# Designing a minibinder for a peptidase S8/S53 domain

The target is a peptidase S8/S53 domain-containing protein from Alphaproteobacteria.

Target sequence: MVVTSADAFGRLARGSNWGAKSVDIMLPAENVPVVDFRGAKGKASGSSFAVPRLAALATRILTKQPTLTTAQLKARIFERATQSPYEKNVVTVGWIPDPMRD

Starting binder: MPFAELVRFEDGRAIIAITDENGNVELYVIFDASVSDDEAIAIMRREARERGYDVEEEFEPPPAISELLPGVRVRFFRLRRLN

Co-folded model of the target and the binder:
Amino acid sequence: MVVTSADAFGRLARGSNWGAKSVDIMLPAENVPVVDFRGAKGKASGSSFAVPRLAALATRILTKQPTLTTAQLKARIFERATQSPYEKNVVTVGWIPDPMRD
Amino acid sequence: MPFAELVRFEDGRAIIAITDENGNVELYVIFDASVSDDEAIAIMRREARERGYDVEEEFEPPPAISELLPGVRVRFFRLRRLN
Repeated sequence: MVVTSADAFGRLARGSNWGAKSVDIMLPAENVPVVDFRGAKGKASGSSFAVPRLAALATRILTKQPTLTTAQLKARIFERATQSPYEKNVVTVGWIPDPMRD
Repeated sequence: MPFAELVRFEDGRAIIAITDENGNVELYVIFDASVSDDEAIAIMRREARERGYDVEEEFEPPPAISELLPGVRVRFFRLRRLN
């Protein structure tokens, strides 16, 4: 599964990877709260922040339905997606605004 | 319901994410490859405690996670709200 970064409104993040056929989905990963290892607070952006959200969503789905195959899990994740009101044809499926909200 | 994640990427970088009981990420912590998992987990405990959580037992991610996210290693930890 190939994921990219969106802002809080569903806009594709500037400089993020995209492709209507090569990138599956986008998740919120812009301007997220970070703390460095010394405790200093800040904000950061990048598609690597989408990875923990996707892993958490996938794990929650499998906790409820532990017999899903990887293909079925992927389909369930895509069912959570909606079309961005701002971005058309930048990813295959869409975006998930709140991955851990039912 | 609250939990933490340690994600290790192929290039050796790591991210900790702390998720509250509402499903929101409270924060991320970023590490370069020189920081071990044990060092990152110590920082996870510190940051979780500042937010009112104790880090409890690790639990294994489902095997499908490795297939869904190839080249990424994910470790999950239960959190408990401190009284």

Every structure and every effect on binding described here is predicted by computation rather than measured.

## The third strand and nearby loops

What does V25L+Y28H+V35F do? Binder V25 rests against target R53, and binder V35 has no steady contact. Y28, on the third strand, packs against target V32, F49 and P52 and hydrogen-bonds to the backbone of P33, V35 and F49.

Result: Computed binding goes up, and all three mutations are kept. L25 adds target M100 and F35 reaches target F37, while H28 only grazes target V35 in this model. The added hydrophobic contact may help, but no mutation can be credited alone.

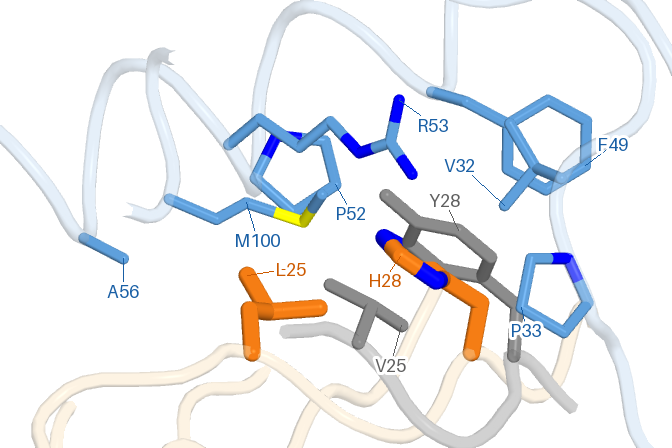
Y28H and V25L near target P33, F49, R53 and M100, with old side chains gray, new ones orange and target residues blue. In every panel, a dashed line is a polar contact in that particular model; the text counts only contacts that most of the models share.

How does F59Y+I65L fare? Binder loop residue F59 touches target T59, and I65, in the second helix, touches target A55 and A58.

Result: The calculation disfavors the pair, so it is dropped. Y59 loses steady contact and L65 retains only A55, suggesting a looser fit against this target helix.

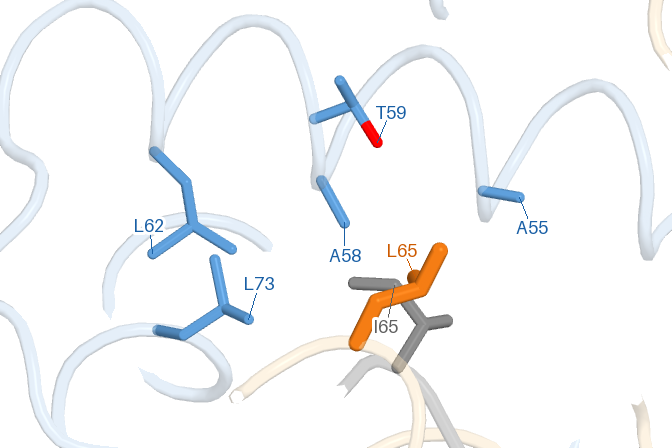
I65L near target A55, A58 and T59.

## The face of the sheet

What about E5F, on the first strand, where the glutamate lies against target P52?

Result: It is predicted to be harmful and is discarded. F5 adds target A55 and A56, but binder F3 loses A56 and V7 loses P52. The ring may crowd its neighbors.

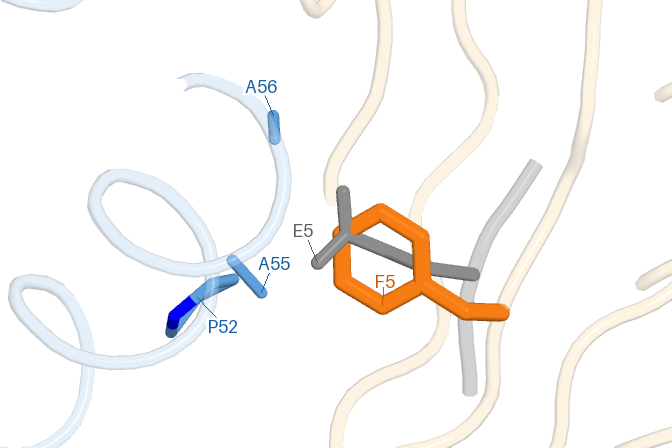
E5F near target P52, A55 and A56.

What does E5L+L27V change? Binder E5 touches target P52, and L27 brushes target V35.

Result: The pair is predicted to be harmless, without a gain, and is not adopted. L5 keeps P52 and V27 settles against V35. Leucine may fit position 5 more easily than phenylalanine.

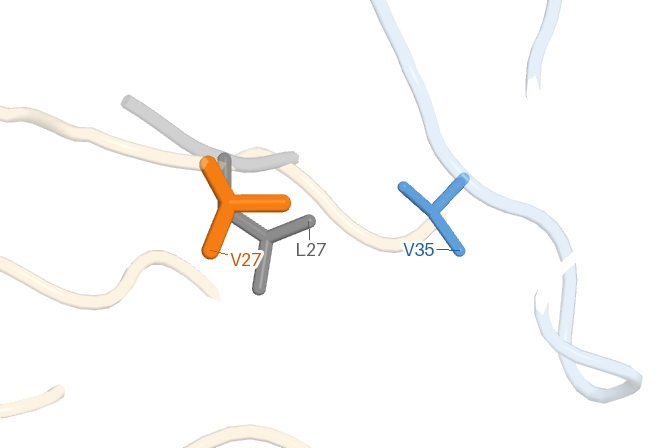
L27V beside target V35.

Does V29I matter, given that this third-strand valine touches target D36?

Result: Computed binding holds about level, so valine stays. I29 meets target V35 instead, apparently an even trade.

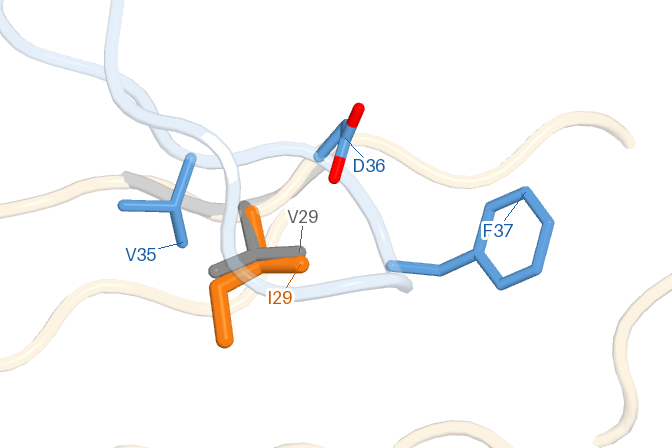
V29I near target V35, D36 and F37.

What happens with F9I, where the first-strand ring covers target S48 and V51?

Result: The mutation is predicted to diminish binding and is set aside. I9 reaches only S48, so the longer ring probably supplies useful hydrophobic contact with V51.

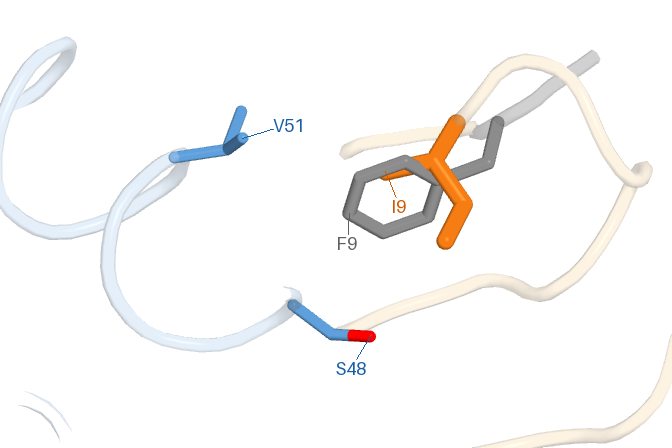
F9I near target S48 and V51.

## The edges of the interface

How does P62S fare? This binder loop proline only skims target L62, P66 and L68.

Result: The calculation favors it, and it joins the best design so far. S62 sits against target L62, perhaps because removing proline's rigid ring lets the loop settle closer.

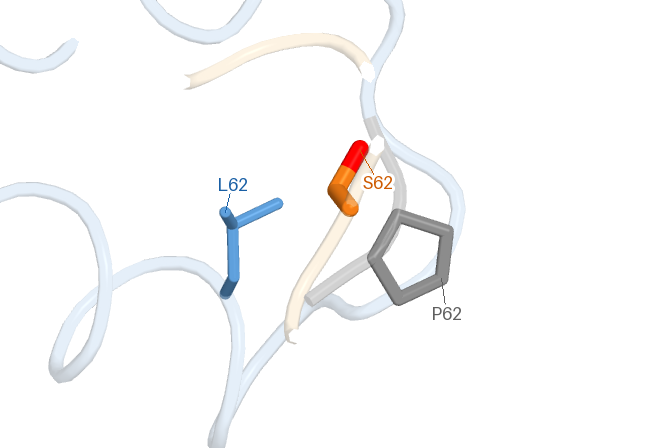
P62S beside target L62.

What about F31I, at a third-strand position that grazes target F37?

Result: Predicted binding hardly moves, and F31 remains. Isoleucine also just grazes F37, so ring shape seems unimportant here.

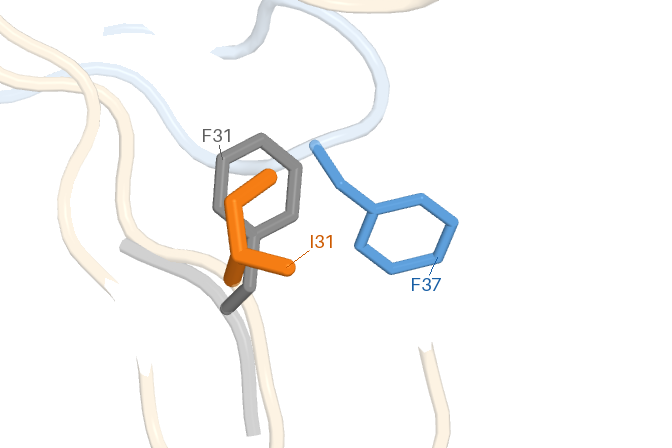
F31I beside target F37.

## The strand pairing and its surroundings

What does E5L+H28P+E47M do? Binder E5 touches target P52, and first-helix E47 brushes target V35 and G39. In the best design so far, H28 packs against target F49 and hydrogen-bonds to the backbone of P33 and V35.

Result: Computed binding goes down, and the variant is dropped. L5 adds target A55 and A56, while M47 has no steady partner. P28 touches V34 and keeps the V35 bond but loses P33 and F49. Proline, lacking a backbone NH, suits strand pairing poorly and is a plausible culprit.

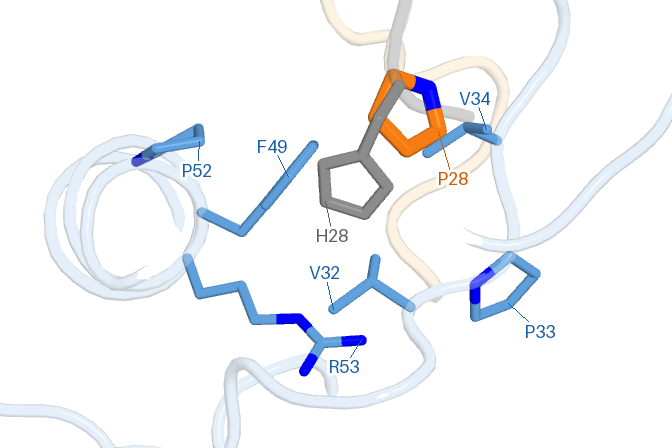
H28P near target P33, V34 and F49.

Does L27Q matter, where the binder's leucine lightly touches target V35?

Result: It is predicted to be neutral and is not kept. Q27 packs against V35, so this position seems to tolerate a polar side chain.

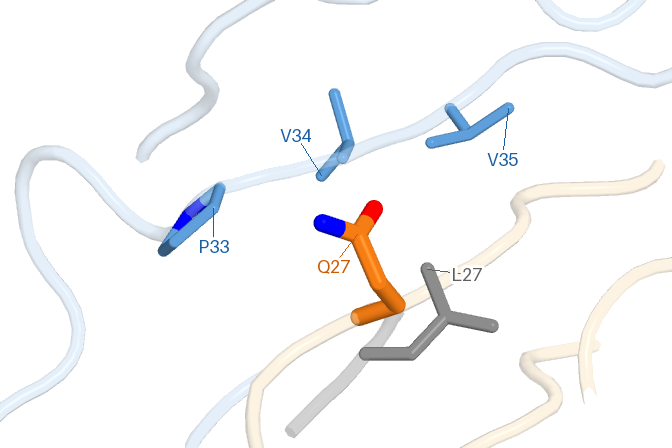
L27Q near target P33, V34 and V35.

How does V7W+I15G+V29L fare? On the binder's sheet, V7 contacts target P52, I15 contacts S48 and F49, and V29 contacts V35.

Result: The calculation disfavors this variant, which is discarded. The binder shifts position, W7 meets target A55 and T59, L29 meets P33, and G15 has no steady contact. Added bulk at 7 and a missing side chain at 15 could both unseat the sheet.

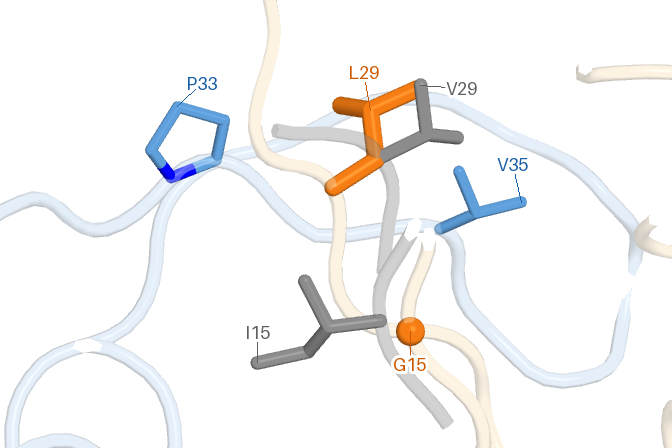
V29L and I15G with target P33 and V35, the old binder overlaid on the new pose.

What does H28Y+E47Q bring? Binder H28 touches target F49 and bonds to the backbone of P33 and V35, while E47 skims target V35 and G39.

Result: The pair is predicted to be harmful, so H28 and E47 stay. Y28 regains its starting contacts, including target V32 and P52, and Q47 skims the same residues as before. The contacts do not explain the decline.

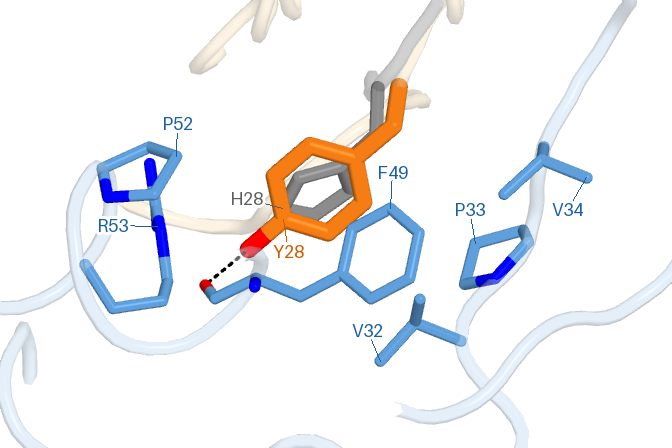
H28Y near target V32, P33, F49 and P52.

## Along the target's helices

What about T19L, where the second-strand threonine just reaches target A56?

Result: Computed binding is essentially unchanged, and T19 stays. L19 meets target M100, but binder F3 loses target R60, possibly offsetting the gain.

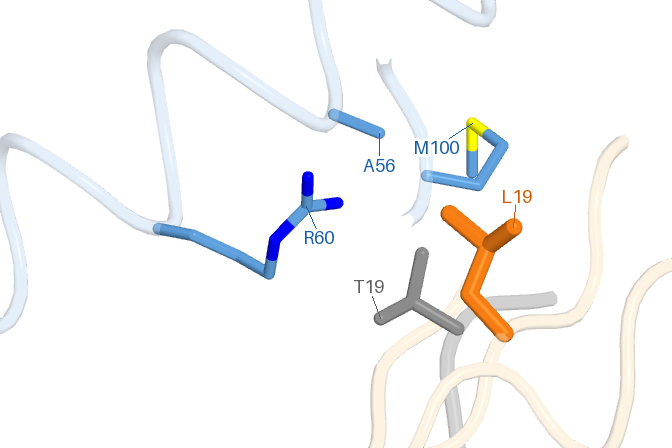
T19L near target A56, R60 and M100.

What does R51N+V74I do? Binder R51, in the first helix, has no steady target contact, and V74, on the fifth strand, brushes target A55.

Result: The pair is predicted to boost binding and is carried forward. N51 still has no steady partner, and I74 lightly touches target V51 and A55. Isoleucine may fill this hydrophobic spot better, though the contacts explain little and neither mutation is tested alone.

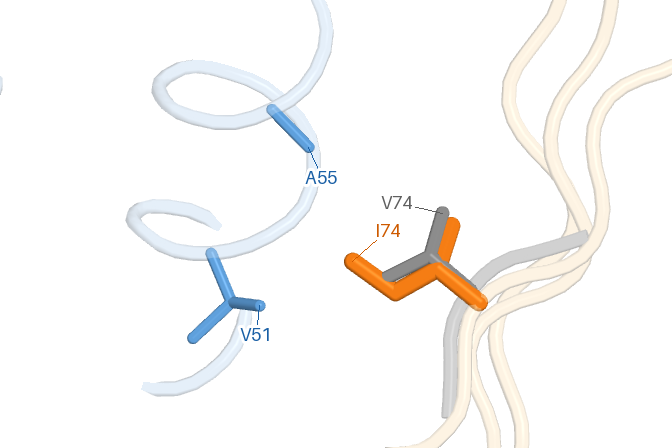
V74I near target V51 and A55.

Does A17Q matter, with the second-strand alanine grazing target P52?

Result: The calculation is indifferent, so A17 remains. Q17 packs against P52 and hydrogen-bonds to its backbone, but binder H28 loses P52, which may cancel the benefit.

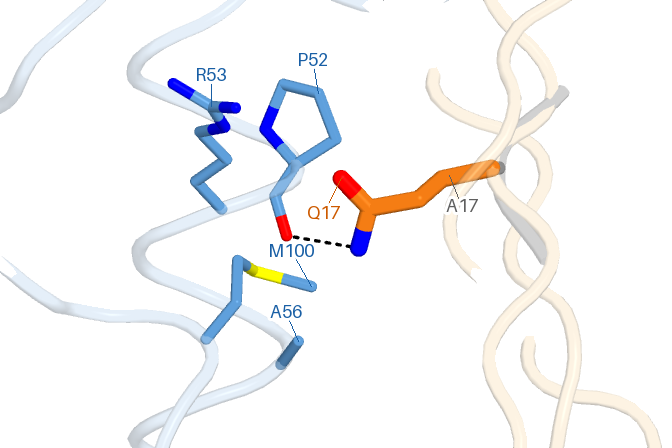
A17Q near target P52, R53 and A56.

How does E21D+A64L+L68F fare? Binder loop residue E21 skims target R60 and D102. In the second helix, A64 touches target T70, and L68 contacts target M1, T70, L73 and K74.

Result: Predicted binding falls, and the variant is dropped. D21 skims only D102, L64 adds T69, and F68 trades T70 for I77. Binder F59 and I65 both lose target T59, hinting that the bulkier residues displace the helix.

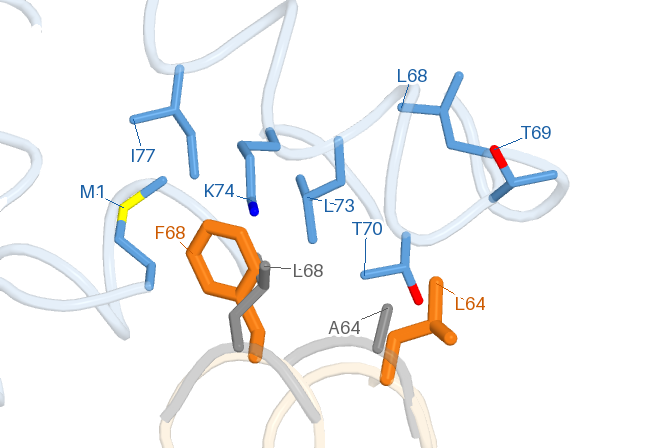
L68F and A64L near target M1, T70, L73, K74 and I77.

## The whole interface

The best design overall carries V25L+Y28H+V35F+P62S+R51N+V74I. The calculation favors it over the start by a wide margin, with a confidently predicted interface.

Final binder: MPFAELVRFEDGRAIIAITDENGNLELHVIFDASFSDDEAIAIMRREARENGYDVEEEFEPSPAISELLPGVRIRFFRLRRLN

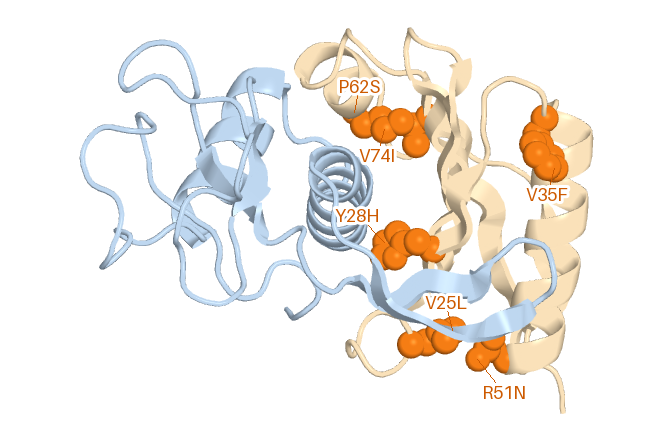
The final complex, with the target pale blue, the binder pale orange and side chains that differ from the start as orange spheres.

The predictions favor a sheet of fitted, mostly hydrophobic side chains against the target helix running from S48 to T63. Binder F9 covers target S48 and V51, I15 covers S48 and F49, V7 meets P52, and F3 meets A56, T59 and R60.

Binder position 28 pairs with the backbone of target P33 and V35. Both variants replacing its histidine are disfavored, though each carries other mutations. Nearby, binder E26 forms a salt bridge with target R53.

On the other flank, the favored design places hydrophobic F59 and I65 against target T59, and L68 against target M1, L73 and K74. Serine is preferred to proline at binder position 62. Substitutions tried at 17, 19, 27 and 31 make little predicted difference.

The predictions argue against phenylalanine at binder position 5 and isoleucine at 9. Less certainly, because they come in combinations, they discourage proline at 28, glycine at 15 and extra bulk at 7, 64 or 68.